# Fitting a minibinder to a mycobacterial YCII-related protein

How do you hold on to a surface that is partly oily and partly charged? Burying a hydrocarbon side chain is usually favorable, but taking water away from a charged neighbor carries a cost. That is the problem posed by our site, a largely helical patch on a YCII-related domain-containing protein from Mycobacterium. None of the binders here has been made or tested; their structures and binding effects are all computed.

The target, which may be one domain of the full protein: MSTSAHQSALGVGHEVLYFVFSELAGQEPDAIFARLDDHLKFLSQLSSDGILVMGGPLETAEGANSGNGIYVVRAESLAAAEQIVARDPLHQSGIRIPRVNRWNRKKDWSTLPGPGERPWSS

The starting minibinder, 65 residues long: MDFFERAFERLSPEEKKVFEKAYPELLKKYSDLIEKNGAEAELEFQIEIAKVFYKIYLKRKAKRR

In silico complex, binder last:
Amino acid sequence: MSTSAHQSALGVGHEVLYFVFSELAGQEPDAIFARLDDHLKFLSQLSSDGILVMGGPLETAEGANSGNGIYVVRAESLAAAEQIVARDPLHQSGIRIPRVNRWNRKKDWSTLPGPGERPWSS
Amino acid sequence: MDFFERAFERLSPEEKKVFEKAYPELLKKYSDLIEKNGAEAELEFQIEIAKVFYKIYLKRKAKRR
Repeated sequence: MSTSAHQSALGVGHEVLYFVFSELAGQEPDAIFARLDDHLKFLSQLSSDGILVMGGPLETAEGANSGNGIYVVRAESLAAAEQIVARDPLHQSGIRIPRVNRWNRKKDWSTLPGPGERPWSS
Repeated sequence: MDFFERAFERLSPEEKKVFEKAYPELLKKYSDLIEKNGAEAELEFQIEIAKVFYKIYLKRKAKRR
């Protein structure tokens, strides 16, 4: 049996993307404005290239600027995603530090496979 | 209310005056461009707003020193 066929059944209904937590490196939240213009240009270019899926700034529970943001990119691998994300001006400046994870995005919650369709059920 | 509007609301009264002096010229420049050019002009408008907040941040830092 092919290992690829067994593993691909685990990914049915999922899209592999890369989730980025872009967190302040200990500066005050408004420090992000030092590079926010370049950051917006960077994300716009990723969007034009079909790389950026979504993203935006996070607020605190009180509705204030947290200084943090999240975004999601398409990439060939975790290493490729990390290289893309390293070019972010907010990361290059040291104002934010990224944390990048492979994200198995569930696209359609109505399409989960039935019990007999899963590789571990029989 | 979007991110920049919330950021504005948190500015001090003095800082709000700086923003309020800069914003009408930006709005005038970009209002027609956004209608005609959509997302590209909207991005440029957001970039210019970010620059105003950076100027305000720099003034705030200078006062703290």

At the outset, the prediction cannot place this binder reliably on the target. Each trial makes one or two substitutions in the best design so far, which we call the template.

## 1. Arg6 to Pro and Gln46 to Lys

If you change the binder's Arg6 to Pro and Gln46 to Lys, predicted binding goes down. Neither version has a dependable placement, so contacts cannot tell us why. Proline lacks a backbone amide hydrogen and could disturb the first helix, but the charge added in the third helix may matter too.

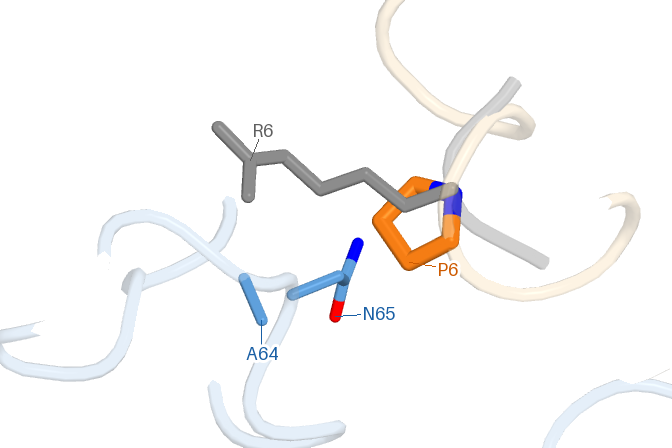
Arg6 to Pro near target Ala64 and Asn65, with the old binder laid onto the new pose, the old side chain gray, the new one orange and target residues blue. Dashes in these pictures mark polar contacts in a single prediction; the text goes by what most predictions agree on, which may be fewer bonds.

## 2. Tyr54 to Phe

The Tyr54 to Phe variant's predicted grip is looser than before. This substitution, in the third helix, removes a hydroxyl and keeps the bulky ring. With the binder's placement still uncertain, the loss has no structural explanation.

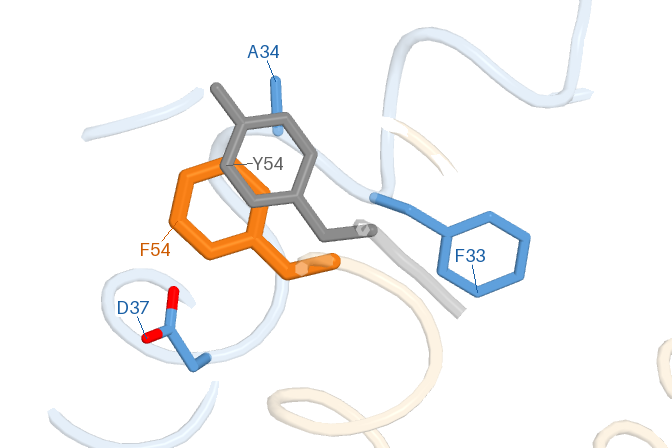
Tyr54 to Phe, shown with target Phe33, Ala34 and Asp37.

## 3. Phe3 to Met and Tyr57 to Leu

With Phe3 changed to Met and Tyr57 to Leu, binding is expected to decrease relative to the template. The first and third helices each trade a flat ring for a nonaromatic side chain. We have no reliable contacts to show which trade matters.

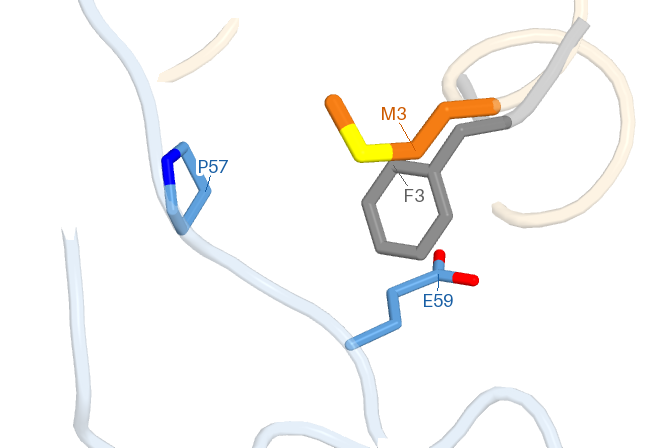
Phe3 to Met near target Pro57 and Glu59, with the old binder laid onto the new pose.

## 4. Asn37 to Tyr and Gln46 to Glu

In terms of predicted binding, Asn37 to Tyr with Gln46 to Glu is neither a clear gain nor a clear loss. A ring in the second helix and a negative charge in the third leave the placement unresolved. The template stays as it is.

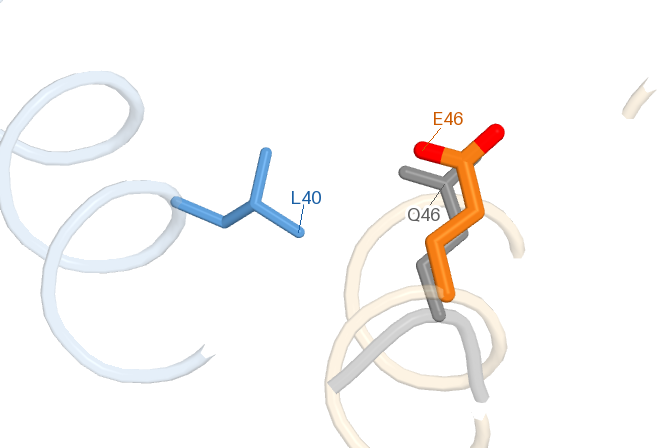
Gln46 to Glu, shown with target Leu40.

## 5. Arg10 to Pro

On this prediction, Arg10 to Pro would make binding weaker. The first helix loses a long, positively charged side chain and gains a backbone constraint. Either could be costly, and there is no trustworthy interface to help us choose.

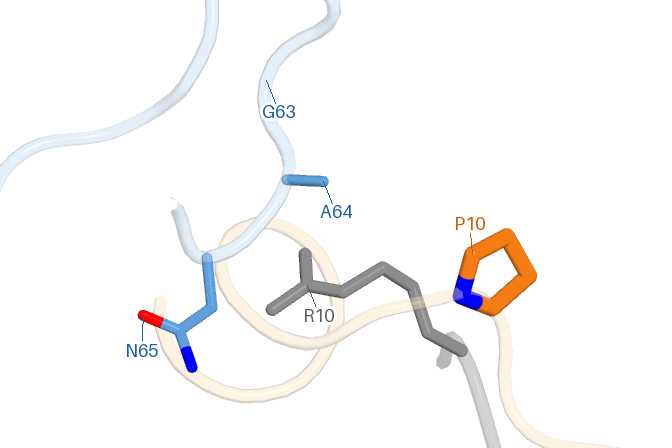
Arg10 to Pro, shown with target Gly63, Ala64 and Asn65.

## 6. Ile47 to Trp

The verdict on Ile47 to Trp is reduced predicted binding. A compact, branched side chain in the third helix becomes a broad double ring. It may be too large, although we cannot check the fit while the placement remains uncertain.

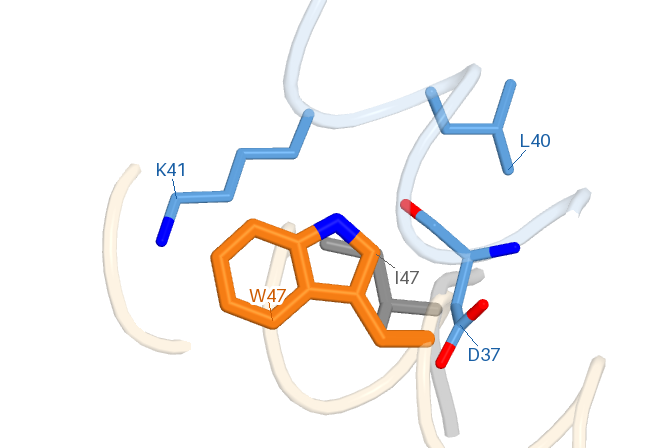
Ile47 to Trp, shown with target Asp37, Leu40 and Lys41.

## 7. Phe4 to Asn and Arg10 to Leu

If you change Phe4 to Asn and Arg10 to Leu, predicted binding falls. The first helix gives up both a hydrophobic ring and a positive charge. Again no reliable complex emerges to explain the result, and our template is still the starting sequence.

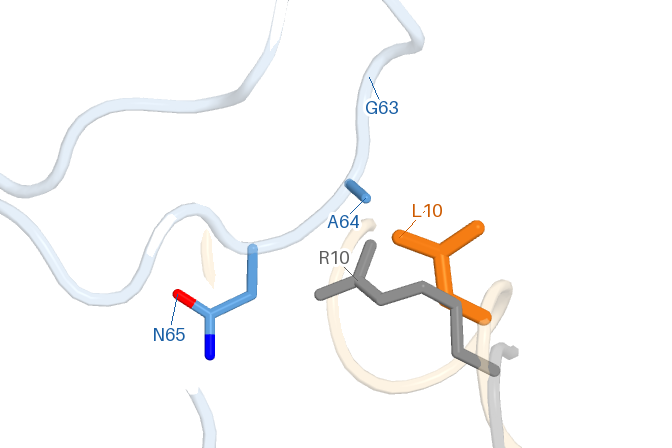
Arg10 to Leu, shown with target Gly63, Ala64 and Asn65.

## 8. Asp2 to Gly and Lys28 to Glu

The variant with Asp2 to Gly and Lys28 to Glu has a tighter predicted grip, and it becomes the template. Now we have an interface to read. Binder Gly2, at the start of the first helix, just grazes target Glu59, while binder Glu28 in the second helix makes no consistent contact.

Removing Asp2 may relieve repulsion from that target glutamate. But the other substitution could act through the binder's fold or overall charge, so the credit belongs to the pair.

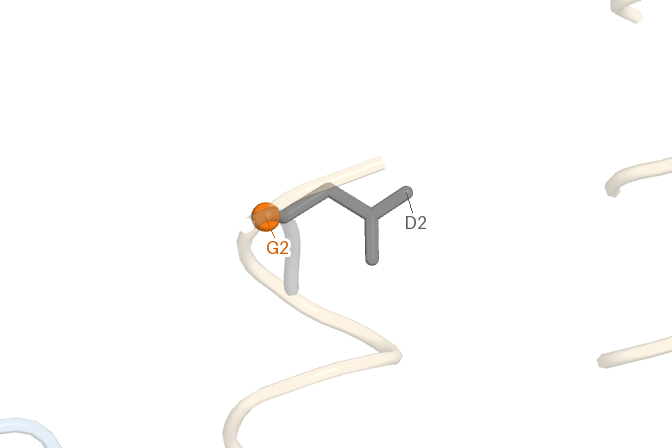
Asp2 to Gly, with no target residue close enough to be drawn.

## 9. Tyr57 to Asn

With Tyr57 changed to Asn, binding is expected to decrease sharply. In the template, this third-helix tyrosine lies against target Glu28, Asp30 and Ala31. With asparagine, the binder can no longer be placed reliably at all.

A short amide cannot cover the same surface, which suggests that the ring helps anchor the complex. That would also fit the loss in trial 3, where leucine occupied this position. We keep the tyrosine.

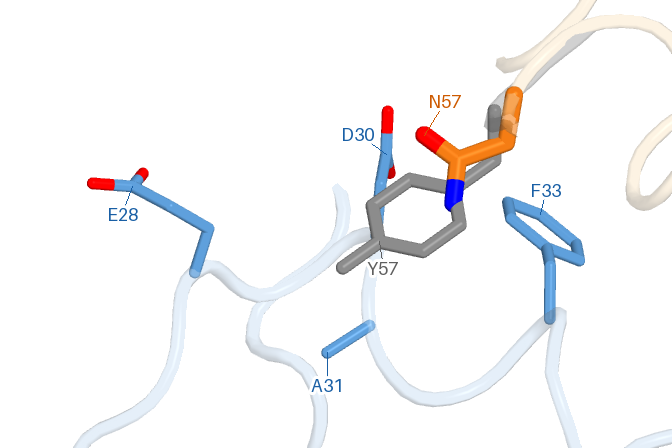
Tyr57 to Asn, shown with target Glu28, Asp30, Ala31 and Phe33.

## 10. Leu43 to Val and Gln46 to Glu

In terms of predicted binding, Leu43 to Val with Gln46 to Glu is an improvement, and both are carried forward. Binder Leu43 rests against target Ser44, whereas the shorter valine only brushes it. Position 46, about a turn along the third helix, skims target Leu40 both before and after.

Elsewhere, binder Arg10 gains a hydrogen bond to the backbone of target Glu62. Perhaps trimming position 43 lets the binder settle differently. Glu46 brought no clear gain alongside Tyr37 in trial 4, but that was another template, so we cannot separate the contributions here.

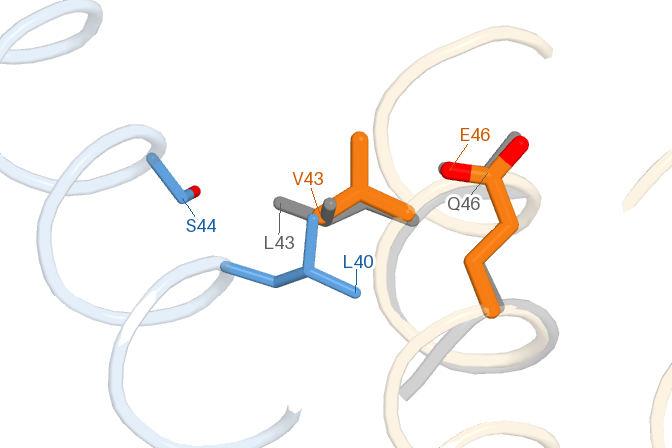
Leu43 to Val and Gln46 to Glu, shown with target Leu40 and Ser44.

## 11. Tyr54 to Gly

On this prediction, Tyr54 to Gly would make binding much stronger, and it gives us a new template. The tyrosine sits against target Phe33 and Ala34; glycine retains only a faint contact with Phe33. Yet binder Tyr57 now reaches target Ala34, and binder Phe3 meets target Glu59. Arg10 loses its hydrogen bond to target Glu62.

Glycine usually destabilizes a helix, so why the gain? A plausible reading is that the ring props the two proteins apart, and removing it lets other side chains seat better. Phenylalanine in trial 2 kept that bulk and brought no benefit.

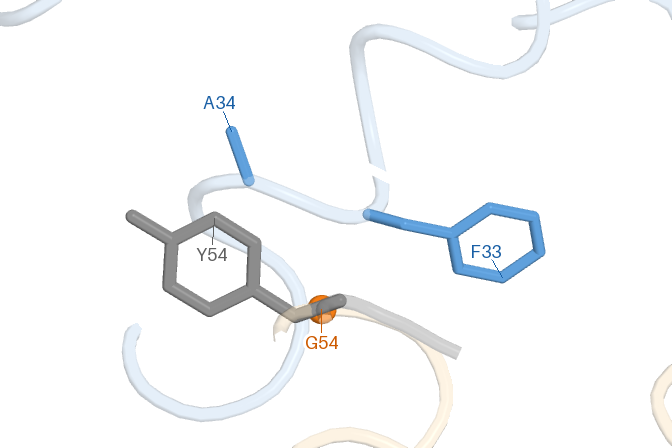
Tyr54 to Gly, shown with target Phe33 and Ala34.

## 12. Phe4 to Leu and Tyr57 to Phe

The verdict on Phe4 to Leu with Tyr57 to Phe is reduced predicted binding. Binder Phe4 nestles against target Leu36, while leucine makes only glancing contact with Leu36 and Phe33. At binder position 57, the ring still covers target Glu28, Asp30, Ala31 and Ala34, but the hydrogen bond to Glu28 disappears with the hydroxyl.

Binder Phe3 picks up target Ile32, apparently without making up the difference. Either loss could explain the result, and we keep neither substitution.

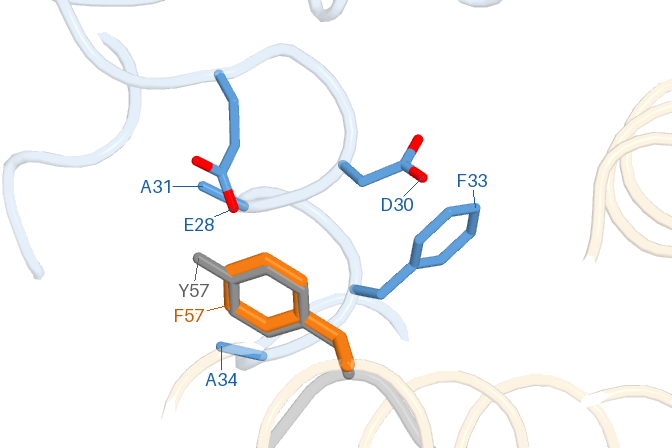
Tyr57 to Phe, shown with target Glu28, Asp30, Ala31, Phe33 and Ala34.

## 13. Val43 to Phe and Lys63 to Glu

If you change Val43 to Phe and Lys63 to Glu, predicted binding goes down. Where valine brushes target Ser44, phenylalanine presses against both Ser44 and target Leu43. Binder Tyr57 also gains contact with target Phe33. Binder position 63, near the chain's end, has no lasting contact with either charge.

So the added contact does not pay off. A preference for a small residue at 43 would fit both this trial and trial 10, though each includes a second substitution.

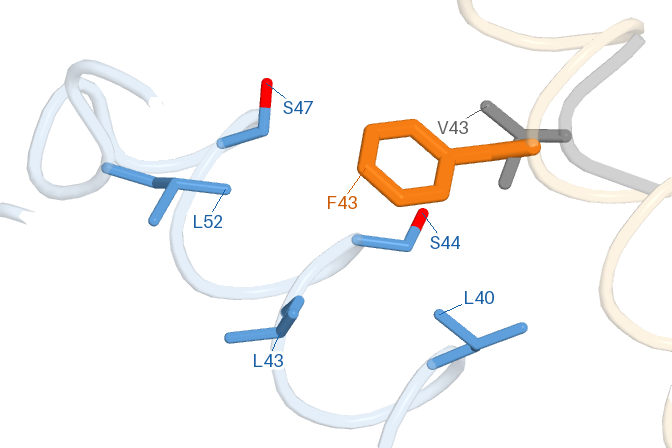
Val43 to Phe, shown with target Leu40, Leu43, Ser44, Ser47 and Leu52.

## 14. Ala50 to Leu

The Ala50 to Leu variant's predicted grip is far looser than before. Alanine, midway along the third helix, fits against target Leu36 and Asp37. Leucine keeps those neighbors and adds Phe33 and Leu40, which sounds attractive.

But look at the binder's first helix. Phe3 leaves target Glu59 and Asn65 and meets Leu36, while Phe4 loses Leu36. The likely explanation is that a methyl group already fills the available room, and leucine pushes the interface out of register.

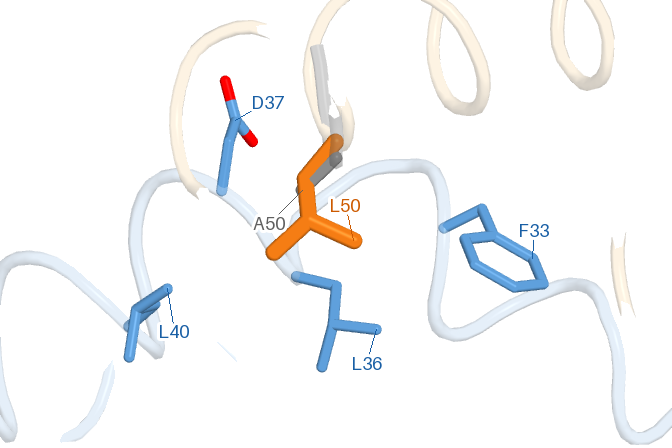
Ala50 to Leu, shown with target Phe33, Leu36, Asp37 and Leu40.

## 15. Ile47 to Tyr

With Ile47 changed to Tyr, binding is expected to decrease greatly. Isoleucine lies against target Leu40 and Lys41. Tyrosine keeps Lys41 but exchanges the hydrophobic Leu40 for the charged Asp37.

Binder Lys51 is no longer close to target Lys41, which should ease repulsion, yet that does not rescue the variant. Taken with tryptophan in trial 6, this suggests that a compact aliphatic side chain suits the spot better than a large ring.

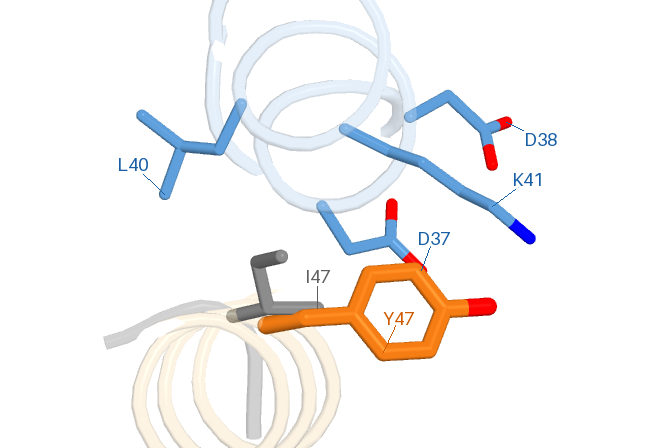
Ile47 to Tyr, shown with target Asp37, Asp38, Leu40 and Lys41.

## 16. Glu42 to Ile and Glu48 to Asp

In terms of predicted binding, Glu42 to Ile with Glu48 to Asp leaves us about level with the template, which we retain. One substitution removes a charge and the other shortens an acidic side chain. Both are in the third helix, but neither position engages the target consistently before or after, which probably explains the tolerance.

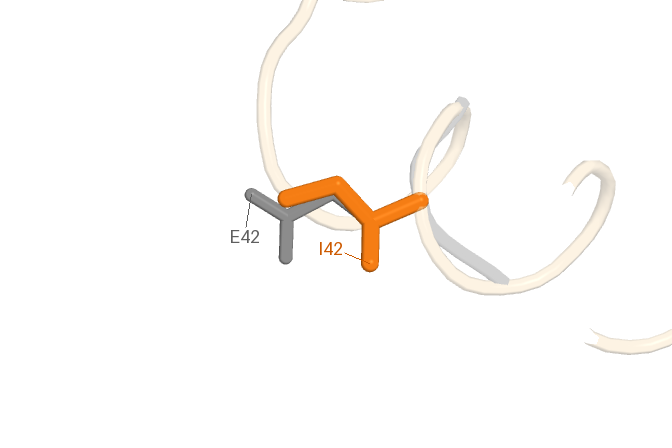
Glu42 to Ile, with no target residue close enough to be drawn.

## 17. Phe3 to Trp and Phe4 to Leu

On this prediction, Phe3 to Trp with Phe4 to Leu would make binding weaker. Binder Phe3 sits among target Phe33, Pro57, Glu59 and Asn65. Tryptophan adds Ile32 and Leu36 but gives up Asn65, while binder Leu4 again only skims Phe33 and Leu36.

Leu4 also appears in the losing pair of trial 12, which makes it a suspect. It is never tried alone, however, so the effect of tryptophan remains open.

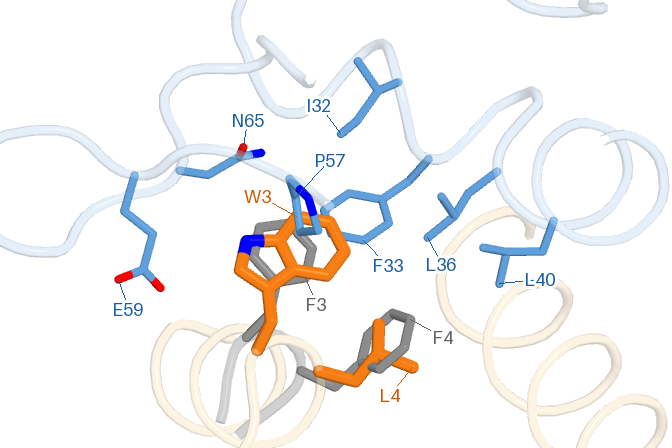
Phe3 to Trp and Phe4 to Leu, shown with target Ile32, Phe33, Leu36, Leu40, Pro57, Glu59 and Asn65.

## What this target asks of a binder

The best design overall comes from trial 11. It carries Asp2 to Gly, Lys28 to Glu, Leu43 to Val, Gln46 to Glu and Tyr54 to Gly. Its predicted binding is far better than that of the start, and its interface is modelled with confidence.

The final sequence: MGFFERAFERLSPEEKKVFEKAYPELLEKYSDLIEKNGAEAEVEFEIEIAKVFGKIYLKRKAKRR

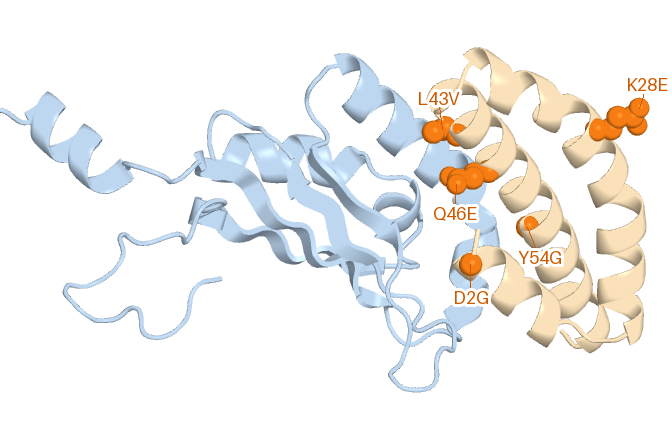
The whole final complex, with the target pale blue, the binder pale orange and the side chains that differ from the start as orange spheres.

The predictions favor an interface carried by the binder's first and third helices. In the first, keep Phe3 between target Phe33 and the Pro57, Glu59 and Asn65 patch, and Phe4 against target Leu36. Binder Arg6 forms a salt bridge with target Glu59, and Arg10 rests on target Ala64.

In the third helix, they favor a compact hydrophobe, Ile47, against target Leu40 and Lys41, and the small Ala50 against Leu36 and Asp37. Binder Phe53 meets target Phe33, while Tyr57 supplies both a ring over the stretch from target Glu28 to Ala34 and a hydrogen bond to Glu28. Binder Arg60 pairs with target Asp30, and Lys51 lies against target Asp37, though close to the like-charged Lys41. Positions 51, 53 and 60 are never varied, so their roles rest on the model alone.

The predictions argue against large rings at binder position 47, extra bulk at 50, and replacing Tyr57 with a short polar residue. They favor glycine over a ring at 54. More tentatively, they discourage proline in the first helix, an acid at 2 and a large side chain at 43. Above all, they favor keeping positions 50 and 54 small, apparently so that the aromatic side chains around them can settle onto the target.